The binder covered a patch of the anti-CBASS protein Acb1, from Risingsunvirus risingsun, where several strands run beside helices and short loops. The surface mixes exposed hydrophobic side chains with charged residues and accessible backbone. The binder was a 112-residue nanobody, numbered here sequentially along its chain rather than by an antibody scheme. All structures and binding effects described here come from computation, not experiment.

Target sequence: MGLGYIDVKLDSKQEDDLIRDLTTLGIKALPKGKYHCTVIYDKREELDKPLCDIDPEQVFEAHVVEVKPLGDALVFTMTSKDIYDEFRRLQEAGYQHSFPELLVHMSICYDFSAYDKLKVEQFMGRWIGRNIQFSRESLQPVKY

Starting nanobody: EVQLVESGGGLVQAGGSLRLSCVASGITNFSYVVAWYRQPPGNERDWVATIYRSLTFYADSVKGRFTVSRDNAKNTLYLQMNSLEPEDTATYYCWDVLLEIWGQGTLVTVSS

At the start, the nanobody's CDR1 lay against target Val65 and Glu66, CDR2 reached from Glu66 to the stretch between Glu121 and Ile128, and CDR3 met His63, Val65, Thr79, Ser80 and Gly129. Framework residues touched target Gly129, Arg130 and Asn131. Each candidate was built from, and compared with, the best design so far, called the parent.

## Candidate 1: positions 33 and 100

Valine 33 to leucine in CDR1, with glutamate 100 to aspartate in CDR3, gave a far poorer predicted binder that could not be placed confidently on the target. Val33 had only grazed target Val65 and Ile128, while Glu100 had hydrogen-bonded to target Thr79 and the Ser80 backbone. Added bulk or shortened reach could each have been responsible. The starting design remained the parent.

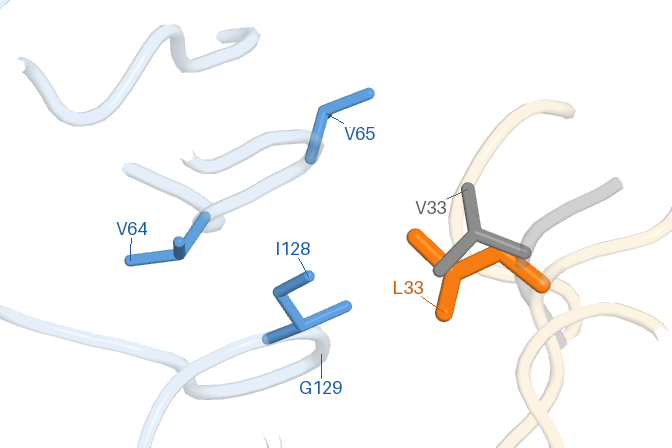
Valine 33 to leucine near target Val65 and Ile128, with the old side chain gray, the new one orange and target residues blue. The close-ups each come from a single predicted structure, whose polar contacts are dashed; the text follows the consensus of the predictions, so the two can differ.

## Candidate 2: position 32

With tyrosine 32 to isoleucine in CDR1, the modelled interface deteriorated, and the substitution was dropped. Tyrosine had rested on target Val65 and Glu66 and hydrogen-bonded to the latter; isoleucine kept only the Glu66 packing. Elsewhere, binder Tyr37 and Glu100 lost their bonds to the target backbone at Asn131 and Ser80, and Tyr52 left target Met124. The shorter, branched side chain may have let the whole nanobody shift.

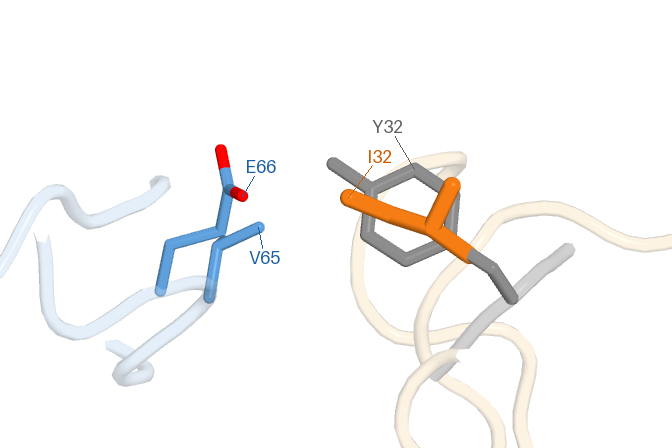
Tyrosine 32 to isoleucine beside target Val65 and Glu66.

## Candidate 3: positions 52 and 55

Tyrosine 52 to isoleucine and leucine 55 to asparagine, both in CDR2, were together predicted to be very harmful, leaving no reliable pose. Tyr52 had spanned target Glu66, Met124 and Ile128, and Leu55 had leaned on Glu121. Both substitutions reduced the surface available for packing, so the blame could not be divided. Neither was kept.

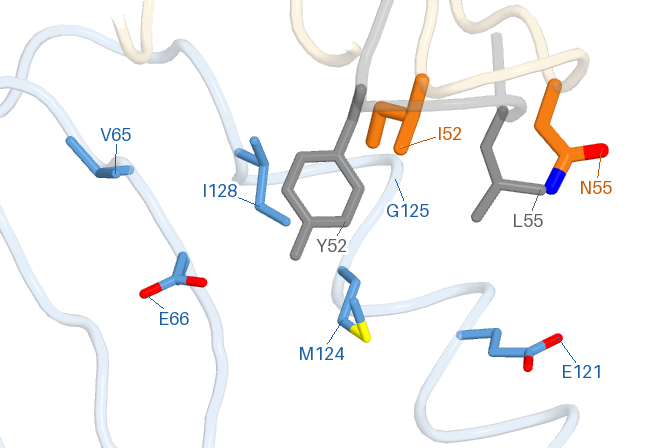
Tyrosine 52 to isoleucine and leucine 55 to asparagine, with target Glu66, Glu121, Met124 and Ile128.

## Candidate 4: positions 35 and 57

Alanine 35 to leucine in CDR1 and phenylalanine 57 to leucine in CDR2 made the modelled interface deteriorate sharply, and both were discarded. No dependable pose emerged. Ala35 had just brushed target Gly129, where a larger side chain might not fit, and Phe57 had covered Met124 and Gly125. A flat ring can lie closely over glycine, which leucine may do less well.

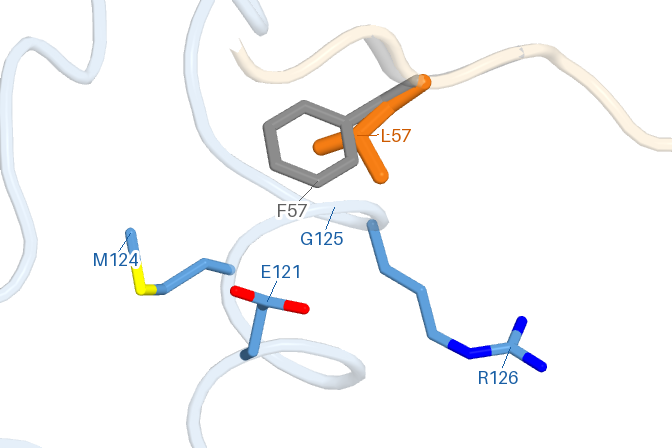
Phenylalanine 57 to leucine, overlaid on the parent's pose near target Met124 and Gly125.

## Candidate 5: position 52

Tyrosine 52 to valine, on its own, produced a much poorer predicted binder with no trustworthy placement, so the parent stood. Valine is probably too short to bridge target Glu66, Met124 and Ile128 as the ring had. A change at this position was thus enough to upset the model with binder Leu55 intact.

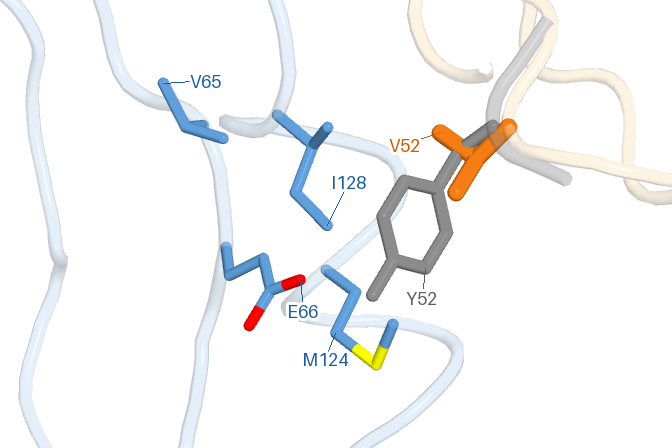
Valine in place of tyrosine 52, laid onto the parent's pose among target Glu66, Met124 and Ile128.

## Candidate 6: position 33

Valine 33 to leucine, now alone, was predicted to be severely harmful and was rejected. The pose became uncertain, so this substitution was sufficient to account for candidate 1. Valine's faint contact with target Val65 and Ile128 hardly explains so large an effect; perhaps the space was tight, or valine supported the loop's shape.

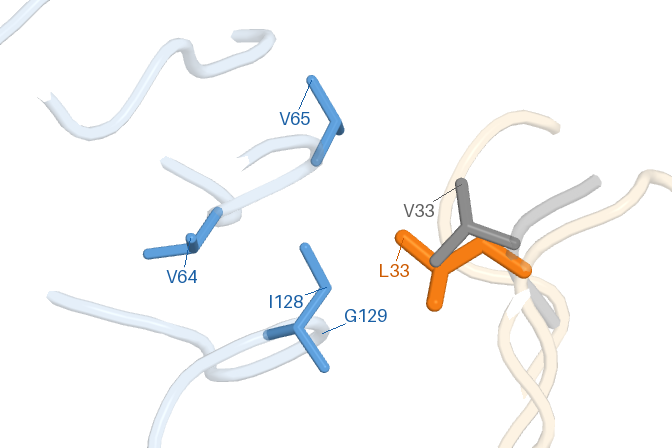
Valine 33 to leucine near target Val64, Val65, Ile128 and Gly129.

## Candidate 7: position 98

The modelled interface deteriorated greatly with leucine 98 to asparagine in CDR3, and leucine stayed. It had packed against target Val65, whereas the variant had no convincing pose. Asparagine is similar in size but polar, and burying its amide against a valine would likely cost hydrogen bonds to water without replacing them.

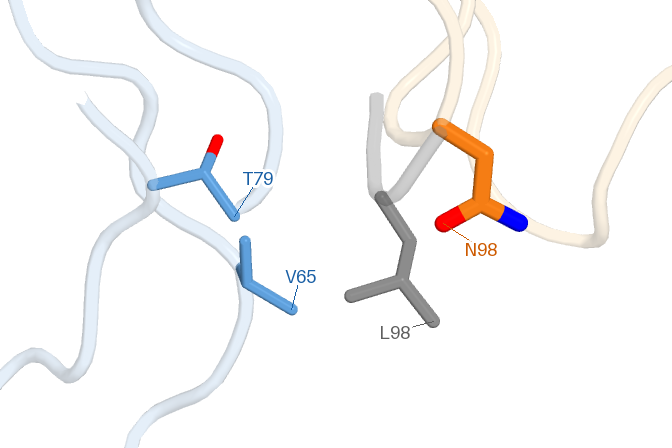
Leucine 98 to asparagine near target Val65 and Thr79.

## Candidate 8: positions 32 and 100

Tyrosine 32 to arginine, with glutamate 100 to methionine, gave a better predicted binder, which became the parent. Arg32 formed a salt bridge with target Glu66 but gave up tyrosine's contact with Val65. Met100 lost the glutamate's hydrogen bonds, stayed against target Thr79 and reached Tyr84, whose ring suits a flexible, nonpolar side chain. This pair alone could not show which exchange had helped.

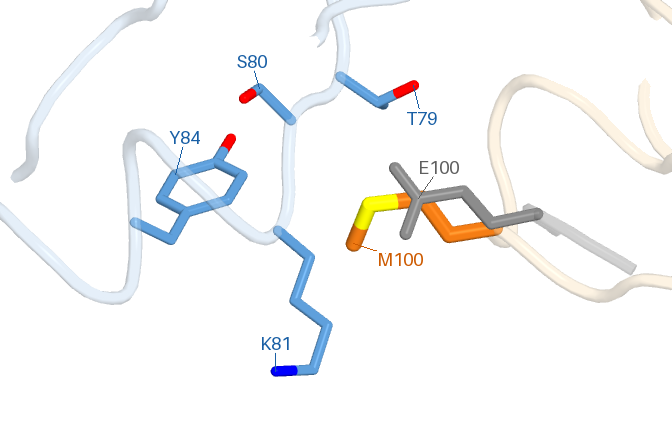
Glutamate 100 to methionine beside target Thr79, Ser80, Lys81 and Tyr84.

## Candidate 9: position 32

Arginine 32 to tyrosine improved the modelled interface and was carried forward. The salt bridge gave way to a hydrogen bond with target Glu66, and packing on Val65 returned, suggesting that covering this hydrophobic residue mattered more than pairing charges. The new parent differed from the start only by Met100, which isolated that substitution as helpful in the predictions.

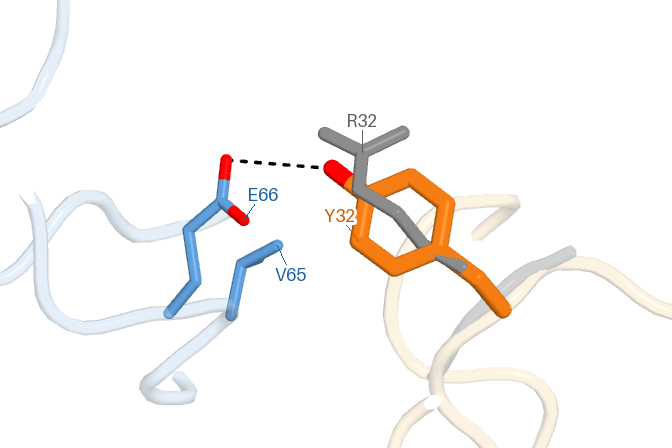
Arginine 32 to tyrosine next to target Val65 and Glu66.

## Candidate 10: positions 97 and 98

Valine 97 to histidine and leucine 98 to proline, neighbours in CDR3, were predicted to be highly harmful as a pair and were set aside. No pose was credible. Both original residues had rested on target Val65, and the Val97 backbone had hydrogen-bonded to Thr79. Histidine adds polarity and proline restricts the backbone, so either could have disturbed that arrangement.

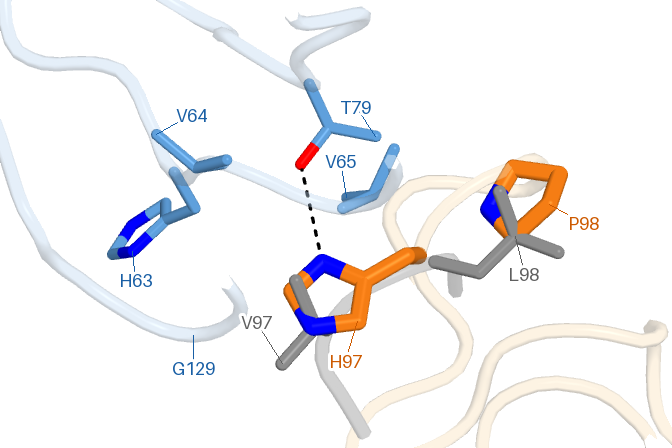
Valine 97 to histidine and leucine 98 to proline near target His63, Val65 and Thr79.

## Candidate 11: positions 32 and 57

Together, tyrosine 32 to phenylalanine and phenylalanine 57 to tyrosine were predicted to be helpful, and both entered the parent. Phe32 still covered target Val65 and Glu66, without the hydrogen bond. At position 57, the ring kept target Gly125 and exchanged Met124 for Ile128. Binder framework residue Asp60 also gained a salt bridge with target Arg126. CDR2 may have settled differently, but neither substitution could be credited alone.

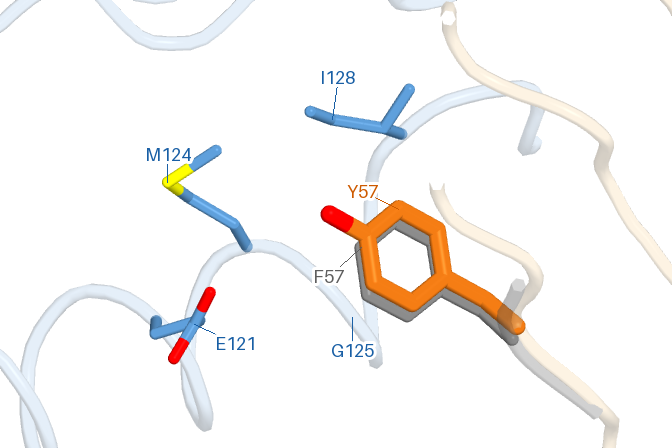
Phenylalanine 57 to tyrosine near target Met124, Gly125 and Ile128.

## Candidate 12: position 52

Tyrosine 52 to leucine yielded a far poorer predicted binder and was not retained. In this parent, Tyr52 packed on target Glu66 and Ile128 and also hydrogen-bonded to Glu66. With leucine, the nanobody could not be positioned reliably, suggesting that hydrophobic bulk did not replace the ring and its hydroxyl.

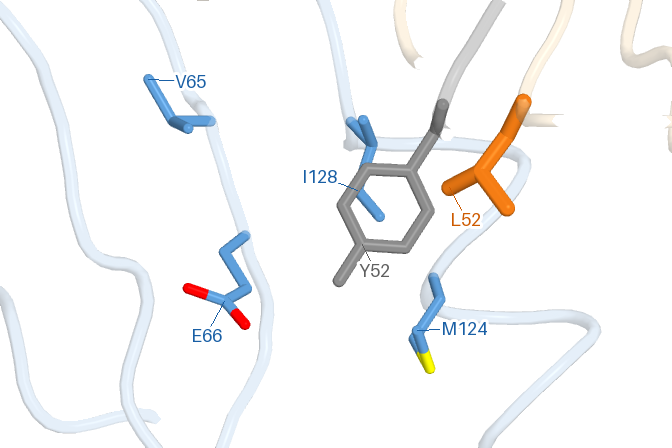
Tyrosine 52 to leucine among target Val65, Glu66, Met124 and Ile128.

## Candidate 13: positions 32 and 100

After phenylalanine 32 to tyrosine and methionine 100 to alanine, the modelled interface deteriorated badly, and the parent was unchanged. The pose was no longer secure. Phe32 had covered target Val65 and Glu66, and Met100 had lain along Thr79, Ser80 and Lys81. Since Tyr32 had been accommodated earlier, losing most of the methionine side chain was the likelier cause, though it was not isolated.

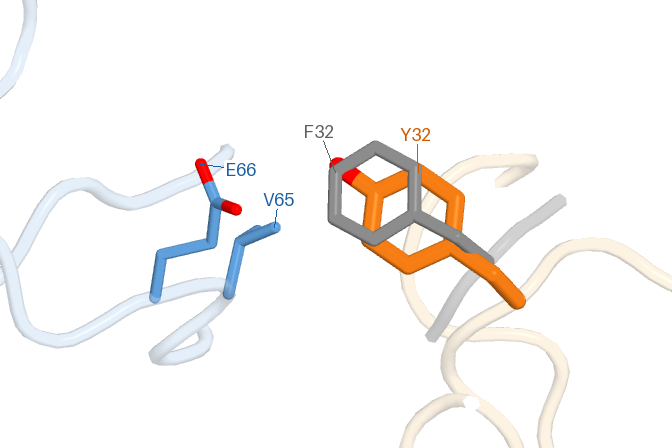
Phenylalanine 32 to tyrosine beside target Val65 and Glu66.

## Candidate 14: position 52

Tyrosine 52 to lysine was predicted to be strongly harmful, so tyrosine remained. Lysine could in principle pair with target Glu66, yet no reliable pose formed. Its thin, flexible chain was presumably a poor replacement for a ring packed against both Glu66 and Ile128.

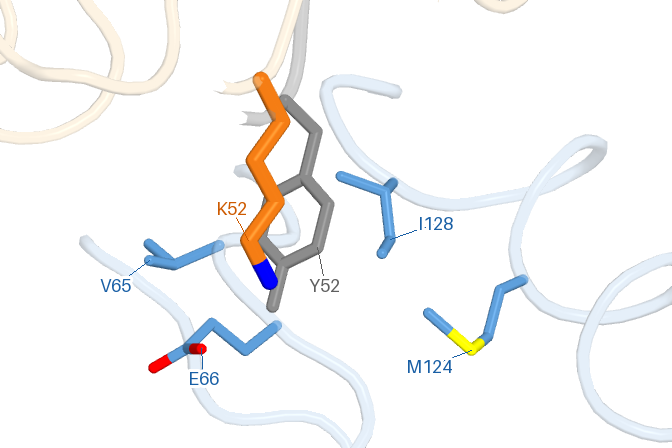
Tyrosine 52 to lysine, superimposed on the parent's pose near target Glu66 and Ile128.

## Candidate 15: position 95

The modelled interface improved with tryptophan 95 to phenylalanine in CDR3, making this the new parent. Both rings packed against target His63, so the contacts did not explain the gain. The smaller ring may simply have fitted more comfortably.

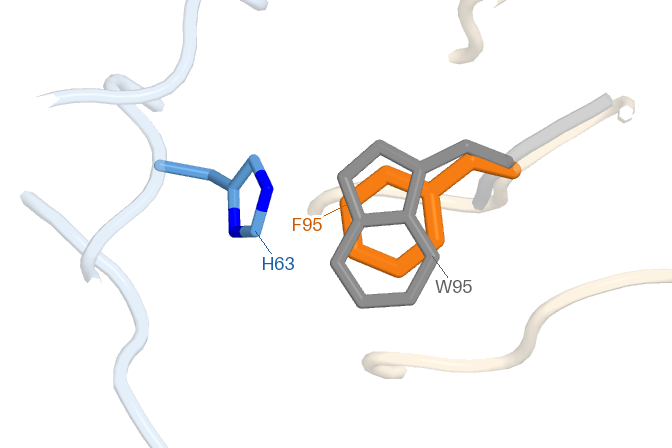
Tryptophan 95 to phenylalanine beside target His63.

## Candidate 16: positions 33 and 100

Valine 33 to phenylalanine, combined with methionine 100 to serine, was a much poorer predicted binder, lacking any dependable pose, and was abandoned. Phenylalanine added bulk near target Val65 and Ile128, where even leucine had fared badly. Serine was probably too short to reproduce methionine's packing on target Thr79, Ser80 and Tyr84. Either could have sufficed.

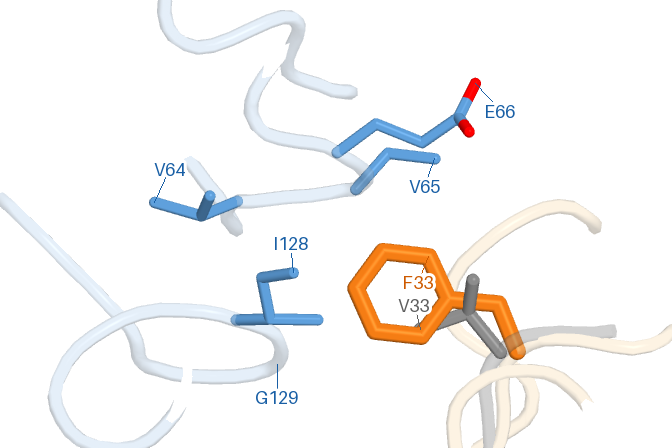
Valine 33 to phenylalanine, laid over the parent's pose near target Val65 and Ile128.

## Candidate 17: position 50

Threonine 50 to tyrosine in CDR2 caused a steep deterioration of the modelled interface, and threonine was kept. It had hydrogen-bonded to the backbone of target Ile128 while packing on Ile128 and Gly129. The variant could not be placed with confidence, plausibly because a large ring had no room so close to the target's main chain.

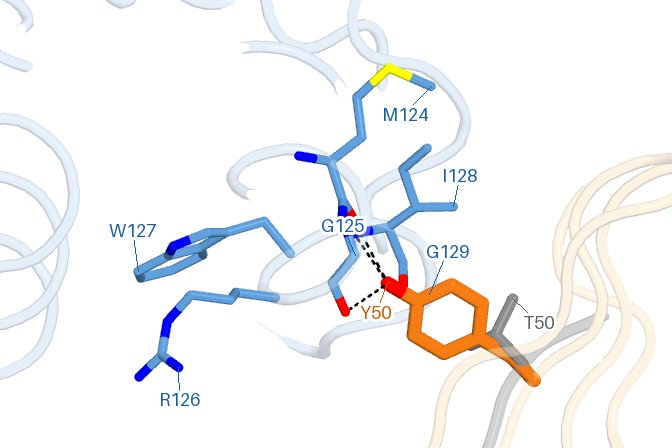
Threonine 50 to tyrosine alongside target Trp127, Ile128 and Gly129.

## Candidate 18: positions 52 and 100

Tyrosine 52 to arginine with methionine 100 to proline was predicted to be very harmful, and neither was adopted. Again the pose was unresolved. The pair removed the ring against target Glu66 and Ile128 along with the long side chain against Thr79, Ser80 and Tyr84, and proline may also have strained CDR3. Their effects could not be separated.

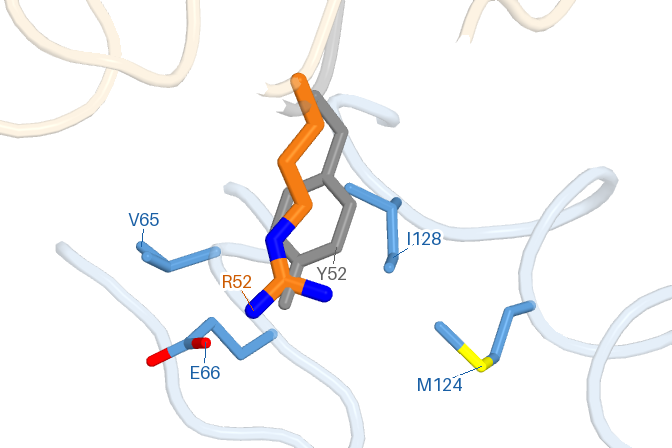
Tyrosine 52 to arginine, overlaid on the parent's pose near target Glu66 and Ile128.

## The resulting design

Candidate 15 was the best overall, a far better predicted binder than the start, with a confidently modelled interface. It carried tyrosine 32 to phenylalanine, phenylalanine 57 to tyrosine, tryptophan 95 to phenylalanine and glutamate 100 to methionine.

Final nanobody: EVQLVESGGGLVQAGGSLRLSCVASGITNFSFVVAWYRQPPGNERDWVATIYRSLTYYADSVKGRFTVSRDNAKNTLYLQMNSLEPEDTATYYCFDVLLMIWGQGTLVTVSS

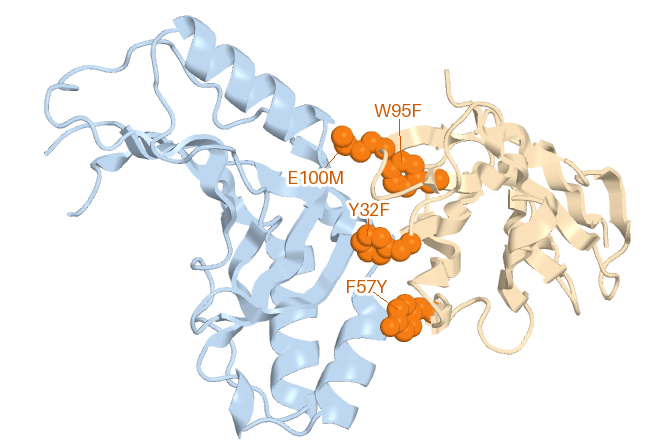
The whole final complex, with the target pale blue, the binder pale orange and side chains that differ from the start as orange spheres.

## What this surface asks of a binder

The predictions favored aromatic and hydrophobic packing on the target's strands: a ring at binder position 32 over target Val65 and Glu66, phenylalanine at 95 against His63, and nonpolar residues at 97 and 98 near Val65. They preferred methionine to glutamate at 100, facing target Thr79, Ser80 and Tyr84. In CDR2 they favored tyrosine at 52, against target Glu66 and Ile128, and the compact Thr50 against the Ile128 backbone, while Tyr57 covered Gly125 and Ile128.

Other contacts in the final model were never varied: binder Tyr37 bonded to the target backbone at Gly129 and Asn131, Trp47 packed on target Arg130, and binder Arg53 and Asp60 paired with target Glu66 and Arg126, respectively.

The predictions argued against added bulk at binder positions 33 and 50, a polar residue at 98, and aliphatic or positively charged replacements at 52. Shortening residue 100 also looked unfavorable, although it was only tried alongside other substitutions. Near target Glu66, they favored keeping the rings over trading them for a complementary charge.